Engineer: The target is an Immunity Imm3 family protein from Paenibacillus macerans, and the binder is an antibody Fv with a heavy and a light chain. Residues are numbered straight along each chain as shown.
Target sequence: MWYYDEMTNEVNRYYSSISSDSETKDAIAKVVLDRFKRDCRNTKSEKIVVYTTLAERLLNDSLTESIEYQNIKNTLKEFNVDEVGEQLSNDEKQKLQLRIRRVLNHLSDDTH
Starting template, heavy then light: VH: EVQLQQSGPELVKPGASVKVSCKASGYLFNVGKIYWVKQNHGESLEWIAYIKVANGKTFYNQKFQGKATVTLDKSSSTAFMHLNSLTSEDSAVYYCARQQNGNIFWGQGTLVTVSA VL: QAVVTQESALTTSPGETVTLTCRSSTGTVADEALANWVQEKPDHLFSGLIGVFLDRMPGVPARFSGSLTGDKAVLTITGAQTEDEAIYFCALEYKNHVVFGGGTKLTVL

The predicted pose of the binder on its target:
Amino acid sequence: MWYYDEMTNEVNRYYSSISSDSETKDAIAKVVLDRFKRDCRNTKSEKIVVYTTLAERLLNDSLTESIEYQNIKNTLKEFNVDEVGEQLSNDEKQKLQLRIRRVLNHLSDDTH
Amino acid sequence: EVQLQQSGPELVKPGASVKVSCKASGYLFNVGKIYWVKQNHGESLEWIAYIKVANGKTFYNQKFQGKATVTLDKSSSTAFMHLNSLTSEDSAVYYCARQQNGNIFWGQGTLVTVSA
Amino acid sequence: QAVVTQESALTTSPGETVTLTCRSSTGTVADEALANWVQEKPDHLFSGLIGVFLDRMPGVPARFSGSLTGDKAVLTITGAQTEDEAIYFCALEYKNHVVFGGGTKLTVL
């Protein structure tokens, strides 16, 4: 059983381990996504929490040029938080919505 | 474990320049941000600038544009802040802080004293 | 640009819950800012408490938690301890600039 906070923490721990130990920063998004594709129970809520958490870290580190990041960005732009139904509590839905808006507002400030 | 070691205290005359260093240890210096902060009179904090480690892009507080220049040396895992044309108003403790994956670690501070 | 305001001082007692606020004059915290909290103890010892993604820093007790609402960031200490007496700063990181609050001096009596 996956909880919102536990999934966020798993992504954070894995991202931190890859970003700290890897010499290749350009592959971080792919490696993290590949790790969680295998482990997700294929629920929409799990996918969007992983995407949101990874986008936060990639944006913060200016690792926004990969195709994986672009796919995440497009997914977050089109996401309606009501689509996750009963898989998240109302509090978790509100937190997720705020996190997504914050990511998308920072993404609009392109640092090219 | 992330640790930041700043260079030692500086006593300089008005008009001089100073370069403060901030060495990170414990991991590869690939990602994250390095912030520089001034502590005025042992109380208030003022953001000077930050630099993104992955691409070297810098962002400055308008008050410090022209005063401060921040740089990185990835081979030594060290960030630098250069302050020019010092006056007594620049006397302060200067901190670096490193953000990686959301965690923010602070250096021990570098006292800069500008005295005639 | 933004002015970030914190309570200048708060007094609490051991075991009480205390809330410190960090408000932006622009009213855009939850939507646009990465907020973090740092503790200053005597002799200018700065330690991160709550990171920009609102996780506790390593070694920070569970009684500390951070949250965001529309125009403010909030630090909550649930069951304050005497060793929590310190100055607490928030910082709000917007797209290309960072603003510190003025700091809150917390007294635990």

Analyst: Every structure and every shift in binding discussed here is computed by a structure prediction model; none of it is measured in a lab.

Engineer: The first variant is heavy V31→I, in CDR-H1. In the template, V31 packs against the target's S19 and D61. True or false: this substitution is predicted to make the binder a weaker binder of the target.

Analyst: True, and by a large margin in the prediction. The template stays as it is. The model doesn't settle on a trustworthy placement for I31, so there are no new contacts to read. Isoleucine is only slightly larger than valine and just as greasy, so the chemistry alone doesn't explain so large a drop.

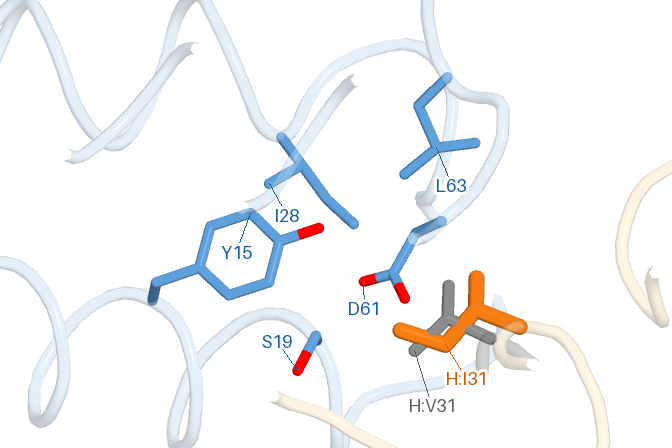
Heavy V31→I, with the old side chain in gray, the new one in orange and the target's Y15, S19, I28, D61 and L63 in blue. Dashes in these pictures mark polar contacts in a single prediction; some don't hold up in repeat predictions, and the text doesn't count them.

Engineer: Next is light E93→D, in CDR-L3. E93 has no steady contact with the target in the template. Which direction is binding predicted to move?

Analyst: Downward, and far. The template is kept. Again the model gives no dependable placement, so the contacts can't say why. Aspartate keeps the negative charge on a shorter side chain, which leaves the lost length as a possible cause and no more than that.

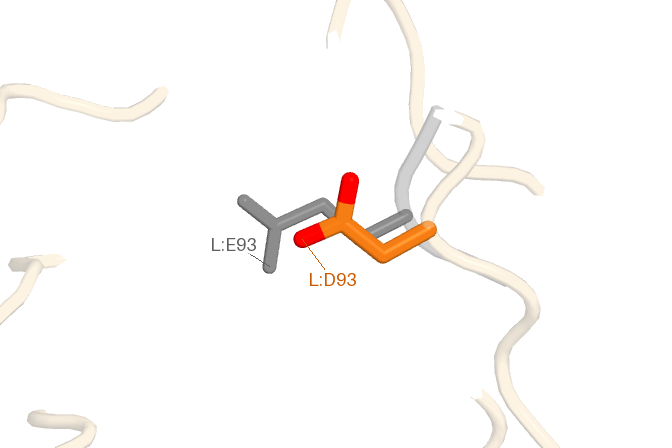
Light E93→D, where no target residue is close enough to be drawn.

Engineer: This variant combines three heavy-chain substitutions: L28→E and G32→N in CDR-H1, and A54→G in CDR-H2. L28 packs on the target's S20 and D21, G32 makes a backbone H-bond to D61, and A54 only grazes K25, D61 and L63. Does the set give the binder better predicted affinity than the template has?

Analyst: No, much poorer predicted affinity, so the template stands. No reliable placement emerges for any of the new residues. L28→E does bring a negative charge towards the target's acidic D21, which may be unfavorable, but the three changes arrive together and the blame can't be divided among them.

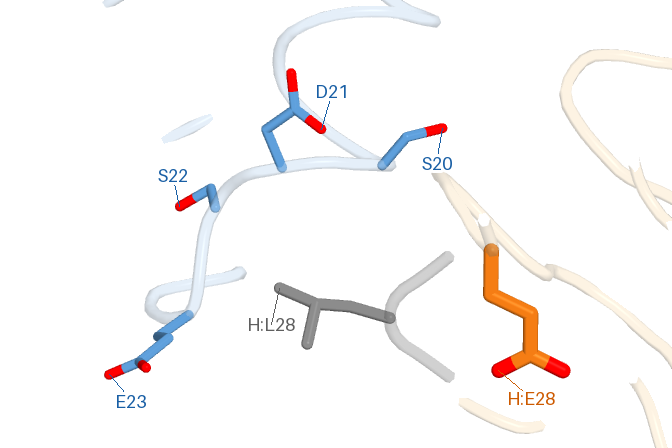
Heavy L28→E from the triple variant, laid onto the earlier design's pose, with the target's S20, D21, S22 and E23.

Engineer: Now heavy K52→E, in CDR-H2. K52 makes an H-bond to the target's S62. If you have time, could you check whether this charge reversal is predicted to give the target a stronger partner than the template?

Analyst: Yes, a stronger partner by the prediction, and E52 goes into the template. The new glutamate also H-bonds to S62, while heavy K33 loses its H-bond to the target's N60. Since the S62 contact survives, the gain may come from removing lysine's positive charge, though the contacts don't prove it.

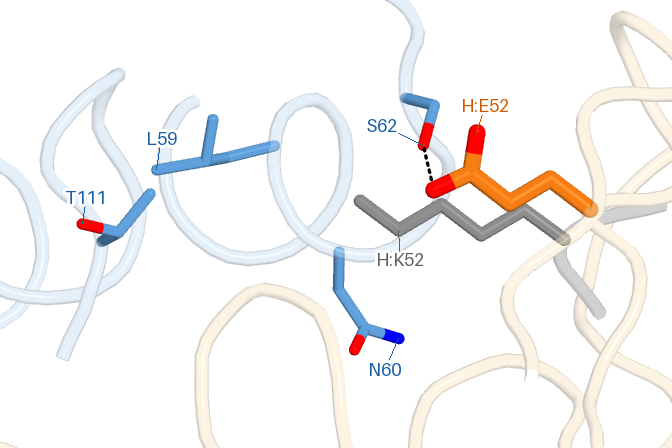
Heavy K52→E, with the target's L59, N60, S62 and T111.

Engineer: On to light L34→Y, in CDR-L1. L34 packs on the target's L107. True or false: tyrosine here is predicted to make a weaker binder.

Analyst: False; the prediction is a stronger binder, and Y34 joins the template. Y34 packs on the target's R102 and H106 instead of L107. Elsewhere, heavy N101 gains an H-bond to S19 and a backbone H-bond to R57, while heavy A54 loses its backbone H-bond to K25. A likely reason is that a broad aromatic ring suits the arginine and histidine better than a smaller aliphatic chain does.

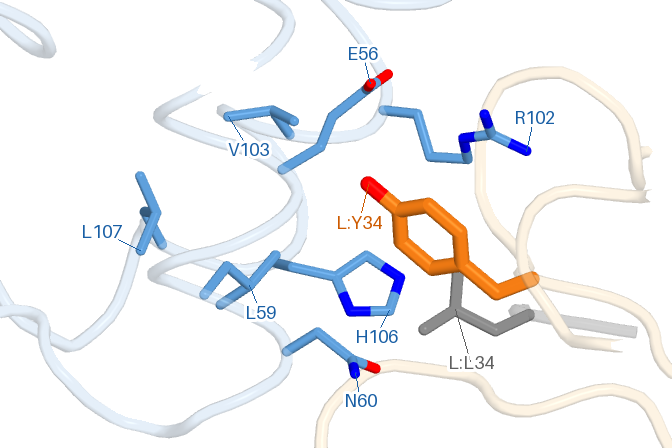
Light L34→Y, with the target's E56, L59, N60, R102, V103, H106 and L107.

Engineer: Light F53→R is in CDR-L2. F53 packs on the target's E56, R57 and N60. Which direction does predicted binding move?

Analyst: Downward, so F53 remains. R53 still packs on R57 but now sets one positive charge close to another, and that repulsion is the probable cost. It isn't all loss: light K95 picks up a salt bridge with the target's D110, and heavy N101 swaps its backbone H-bond to R57 for a side-chain one. Against that, heavy Q99 loses its H-bond to N60, and light A33 loses its backbone H-bond to R102.

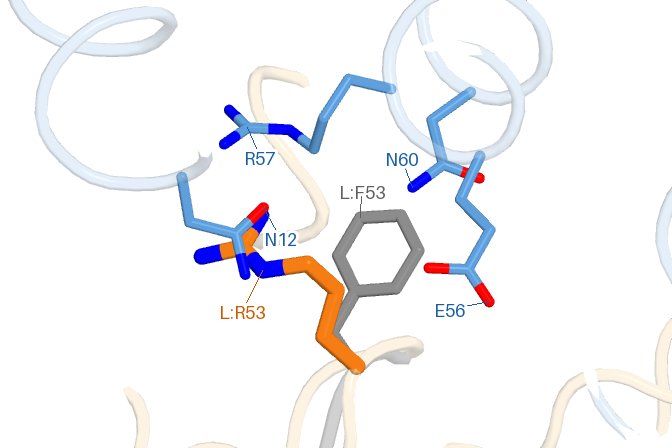
Light F53→R, with the target's N12, E56, R57 and N60.

Engineer: Light D31→E, in CDR-L1, keeps the charge and lengthens the side chain. D31 packs on the target's L98 and R101 and forms a salt bridge with R101. Does glutamate give better predicted affinity than the template has?

Analyst: Yes, better predicted affinity, and E31 is carried forward. The salt bridge with R101 and the packing on L98 both persist, though the packing on R101 is no longer seen. The extra length may let the acid sit more comfortably against the arginine, but the listed contacts barely change, so that is a tentative reading.

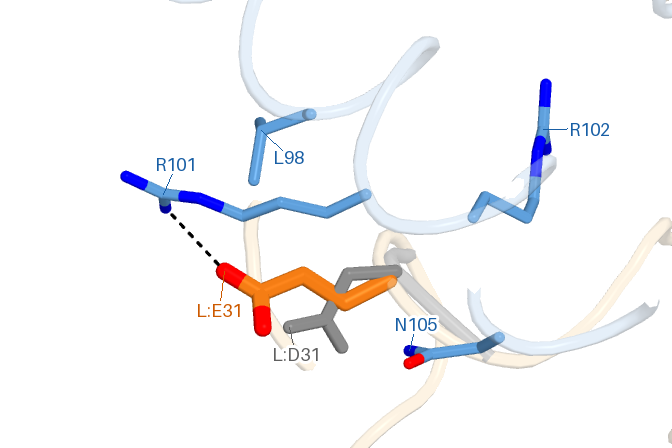
Light D31→E, with the target's L98, R101, R102 and N105.

Engineer: Back to CDR-H1 with heavy L28→I. In the current template L28 packs on the target's D21 and S22. Could you check whether isoleucine is predicted to make the binder a stronger partner for the target?

Analyst: No, an equivalent one by the prediction, so L28 is retained. I28 packs on S20 and D21, and heavy N101 gains an H-bond to S16. The two side chains are the same size and equally nonpolar, which probably explains why so little changes.

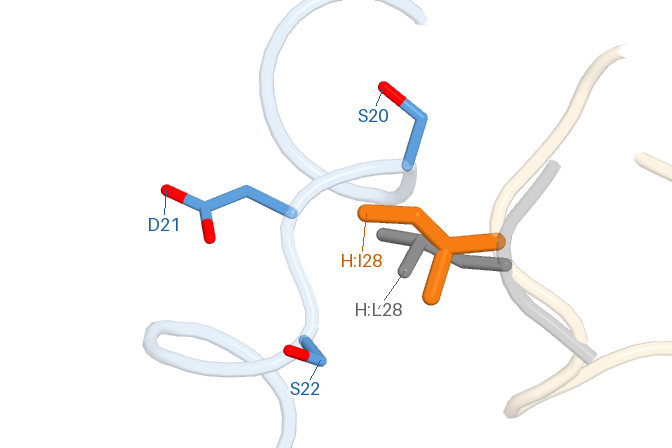
Heavy L28→I, with the target's S20, D21 and S22.

Engineer: Heavy E52→I removes the charge in CDR-H2. E52 both H-bonds to and packs on the target's S62. True or false: the binder is predicted to become weaker.

Analyst: False; predicted binding barely shifts, and E52 stays in the template. I52 still packs on S62 but can't keep the H-bond. Around it, heavy K33 regains its H-bond to N60 and packs there too, and heavy V31 moves its packing from K25 to S19, while heavy L28 no longer packs on S22. The regained N60 contacts may offset the lost H-bond.

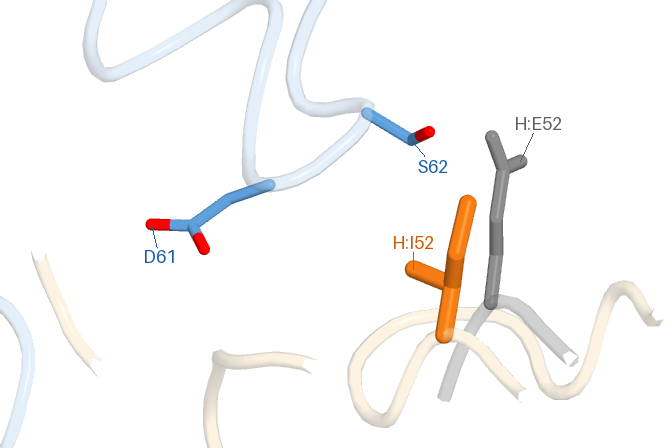
Heavy E52→I, with the target's D61 and S62.

Engineer: Light F53→Y adds one hydroxyl to the ring in CDR-L2. F53 packs on the target's E56, R57 and N60. Which way does predicted binding go?

Analyst: Down, by a large margin, and F53 stays. The model also places the binder differently: Y53 now packs on L98, R99 and R102 and H-bonds to R102. The added polar group may sit poorly in the original spot, but the contacts show only that the pose moves, not why.

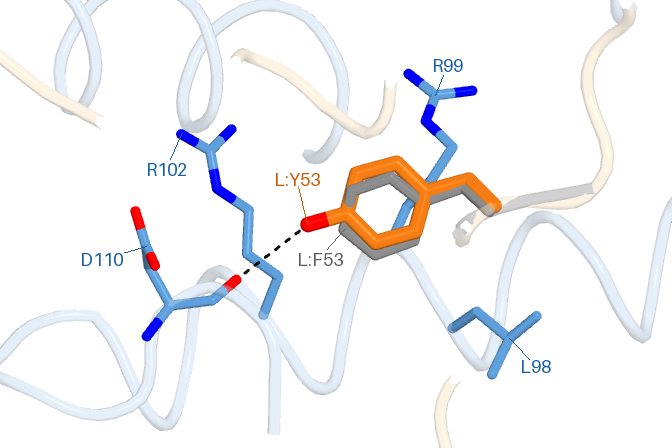
Light F53→Y, with the old binder laid onto the new pose and the target's L98, R99, R102 and D110.

Engineer: Another triple: heavy L28→S and V31→I in CDR-H1, with light E32→L in CDR-L1. L28 packs on the target's D21 and S22, V31 packs on K25, D61 and L63, and E32 makes a backbone H-bond to H106. Does this set give better predicted affinity than the template?

Analyst: Yes, better predicted affinity, and all three enter the template. S28 only brushes S19 and S20. I31 packs on S19, D61 and L63, and L32 packs on N105 while keeping the backbone H-bond to H106. Heavy G32 and N101 each gain a backbone H-bond to D61, and light Y34 now packs on L59 as well, though heavy Q99 loses its H-bond to N60. The added nonpolar packing may help, but no single change can claim the gain. V31→I alone is predicted to hurt the starting design, so its effect may depend on its surroundings.

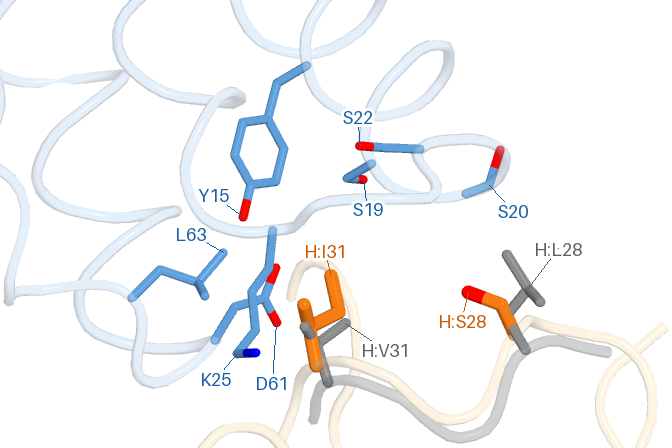
Heavy V31→I and L28→S, with the target's Y15, S19, S20, S22, K25, D61 and L63.

Engineer: Heavy A54→N, in CDR-H2. A54 packs on the target's K25. If there's time, could you see whether asparagine is predicted to make a stronger partner?

Analyst: No, an equivalent one in the prediction, so A54 remains. N54 keeps the packing on K25 and adds H-bonds to K25 and to the backbone of S62. Those new polar contacts bring no predicted gain, perhaps because asparagine must give up contact with water to make them.

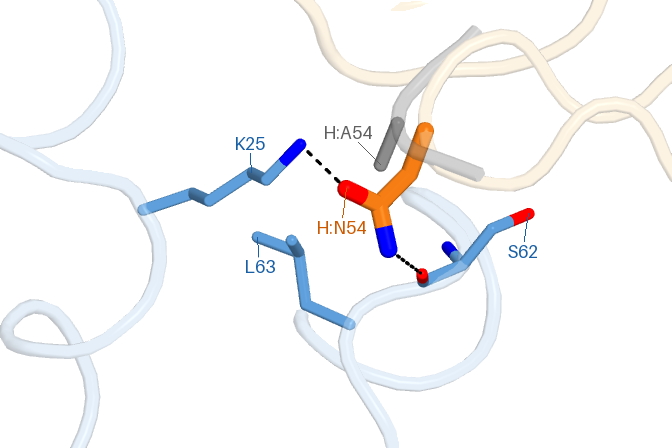
Heavy A54→N, with the target's K25, S62 and L63.

Engineer: Heavy E52→A trims the CDR-H2 side chain that H-bonds to and packs on the target's S62. True or false: this is predicted to weaken the binder.

Analyst: False; predicted binding hardly moves, and E52 stays. A52 merely grazes S62. The S62 contact therefore seems to contribute little to the prediction, which agrees with the flat result for isoleucine here.

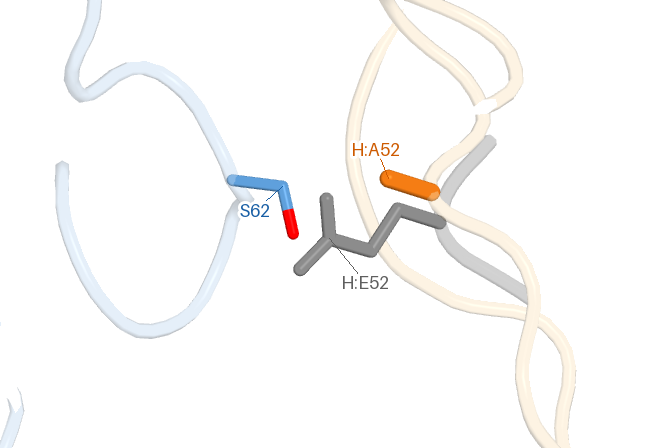
Heavy E52→A, with the target's S62.

Engineer: This variant has three light-chain substitutions: E31→Q in CDR-L1, with V52→H and F53→H in CDR-L2. E31 packs on the target's L98 and R101, forms a salt bridge with R101 and makes a backbone H-bond to N105. V52 just grazes N60, and F53 packs on E56, R57 and N60. Which direction does predicted binding take?

Analyst: Downward, and the template is unchanged. Q31 still packs on L98 and R101 and gains a backbone H-bond with R102, but without a charge it can't form the salt bridge. H52 grazes N60 as before. H53 packs on E56 and R57 and H-bonds to N60. Heavy Q99 also gains contact with N60, while light A33 loses its backbone H-bond to R102. The missing salt bridge is a plausible cost, but the three changes aren't separated.

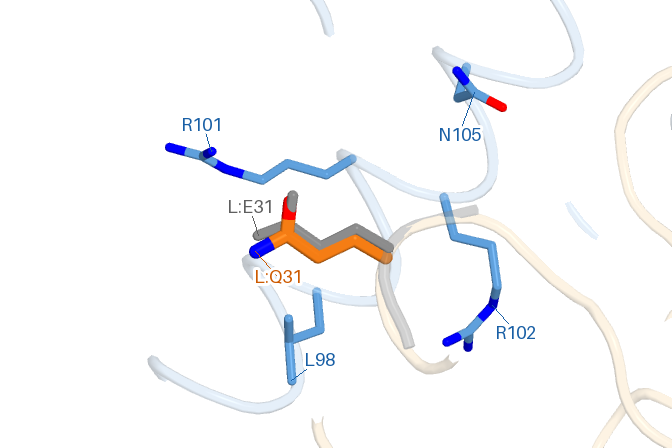
Light E31→Q from the triple variant, with the target's L98, R101, R102 and N105.

Engineer: Light Y34→L puts the starting residue back into the present template. Y34 packs on the target's L59, N60, R102 and H106. Does leucine give better predicted affinity?

Analyst: No, much poorer predicted affinity, so Y34 stays. L34 packs on L107 instead. Heavy Q99 regains its H-bond to N60, but heavy G32 loses its backbone H-bond with D61, light E31 loses its backbone H-bond to N105, and light A30 no longer packs on L98. Losing the aromatic ring's broad contact surface is the likely reason, in line with the gain when tyrosine first comes in.

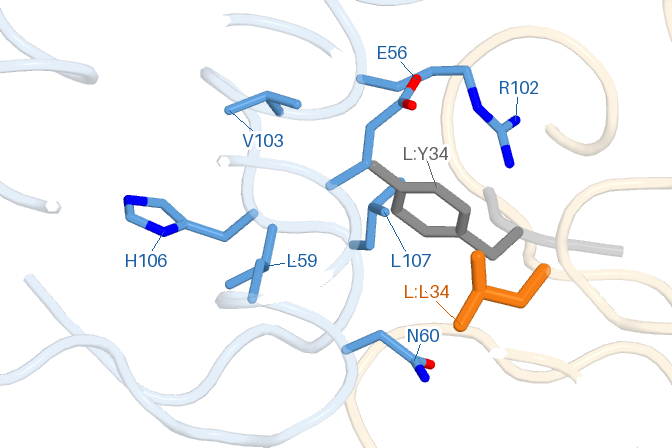
Light Y34→L, with the target's E56, L59, N60, R102, V103, H106 and L107.

Engineer: Heavy A54→R puts a long, positively charged side chain in CDR-H2, where A54 packs on the target's K25. Could you check whether that is predicted to be a stronger partner than the template?

Analyst: No, a weaker one by the prediction, and A54 is kept. R54 forms a salt bridge with D26 and packs on L63, and heavy Q99 gains an H-bond to N60. In exchange, heavy I31 loses its packing on L63, G32 its backbone H-bond with D61, and E52 its packing on S62. The bulky arginine probably displaces its neighbors, and its charge is a poor match for nearby K25.

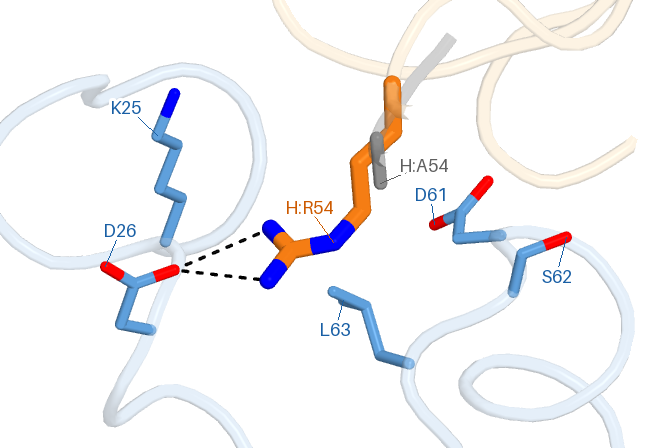
Heavy A54→R, with the target's K25, D26, D61, S62 and L63.

Engineer: Light A33→P is in CDR-L1, where A33 makes a backbone H-bond to the target's R102. True or false: proline is predicted to weaken the binder.

Analyst: True, and the predicted drop is large, so A33 remains. P33 keeps the backbone H-bond to R102, so the damage shows up elsewhere: light A30 and E31 stop packing on L98, and heavy N101 stops packing on Y15. Heavy Q99 does gain an H-bond to N60, and light L32 packs on R102. Proline's rigid ring may force the loop into a less suitable shape.

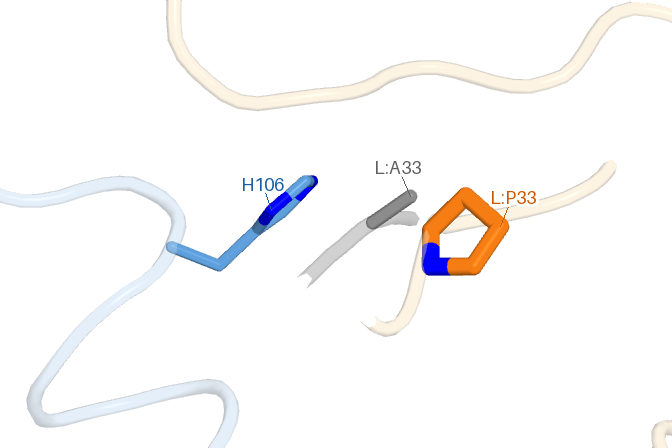
Light A33→P, with the target's H106.

Engineer: Light Y34→W swaps one aromatic for a larger one in CDR-L1. Y34 packs on the target's L59, N60, R102 and H106. Which direction does predicted binding move?

Analyst: Nowhere; it stays flat, and Y34 is kept. W34 holds all of those contacts and adds E56, and heavy N101 gains an H-bond to R57. Heavy E52 loses its H-bond to S62, and light A30 its packing on L98. Both residues offer a broad aromatic surface, which probably matters more here than tyrosine's hydroxyl.

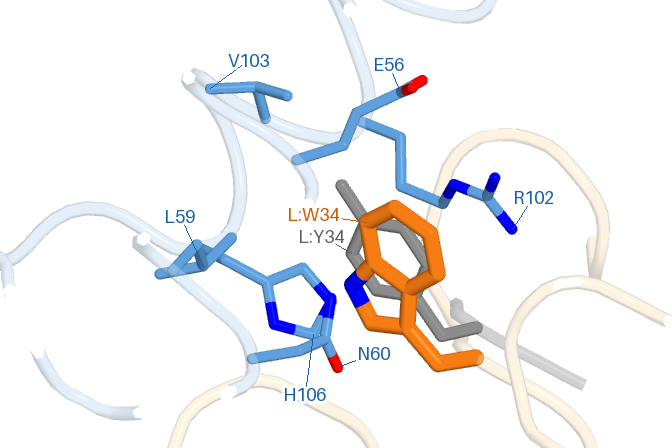
Light Y34→W, with the target's E56, L59, N60, R102, V103 and H106.

Engineer: So which design comes out on top?

Analyst: The template set by the L28→S, V31→I and E32→L variant, which also carries heavy K52→E and light L34→Y and D31→E. It is predicted to bind far more strongly than the starting design.
Best design, heavy then light: VH: EVQLQQSGPELVKPGASVKVSCKASGYSFNIGKIYWVKQNHGESLEWIAYIEVANGKTFYNQKFQGKATVTLDKSSSTAFMHLNSLTSEDSAVYYCARQQNGNIFWGQGTLVTVSA VL: QAVVTQESALTTSPGETVTLTCRSSTGTVAELAYANWVQEKPDHLFSGLIGVFLDRMPGVPARFSGSLTGDKAVLTITGAQTEDEAIYFCALEYKNHVVFGGGTKLTVL

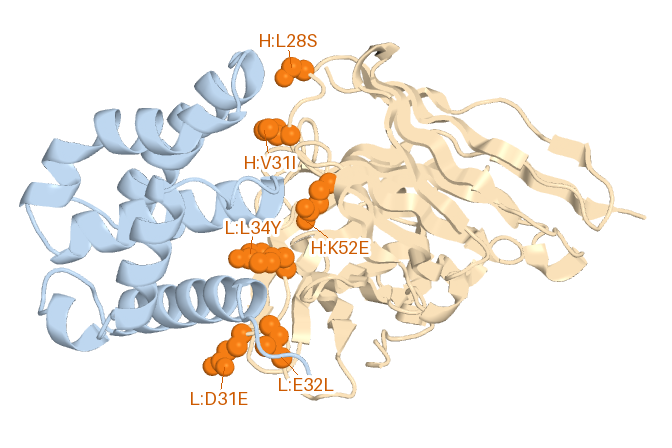
The whole final complex, with the target in pale blue, the binder in pale orange and the side chains that differ from the start as orange spheres.

Engineer: What does this target want from a binder?

Analyst: The predictions favor a light chain that does much of the work. Position 34 wants a large aromatic against L59, N60, R102 and H106: tyrosine and tryptophan are predicted to be equivalent, and leucine clearly worse. Position 31 wants an acid facing R101, with glutamate ahead of aspartate; glutamine appears only in a weaker group. Position 53 wants phenylalanine on E56, R57 and N60. Arginine and tyrosine both weaken the prediction there, and histidine is tried only within a weaker group. Position 33 should stay alanine rather than proline, and position 93 should stay glutamate rather than aspartate, for reasons the contacts don't reveal.

On the heavy chain, position 52 is best without lysine, but glutamate, isoleucine and alanine are predicted to be equal, so the H-bond to S62 looks dispensable. Position 54, beside K25, favors something small: alanine or asparagine, not arginine. Leucine and isoleucine are interchangeable at position 28 in the one direct comparison, while serine arrives in a stronger group and glutamate in a weaker one. Isoleucine at 31 packs well on S19, D61 and L63 in the final design, yet its value seems to depend on context, and the credit it shares with serine 28 and light L32 remains unsplit. G32 is worth keeping for its backbone H-bond with D61, although its only replacement, asparagine, is tested alongside other changes.

In short, the predictions favor a broad aromatic and an acid against the target's arginine-rich helix, a plain phenylalanine beside R57, and no added positive charge near R57 or K25. They also caution that a new H-bond doesn't by itself mean stronger predicted binding.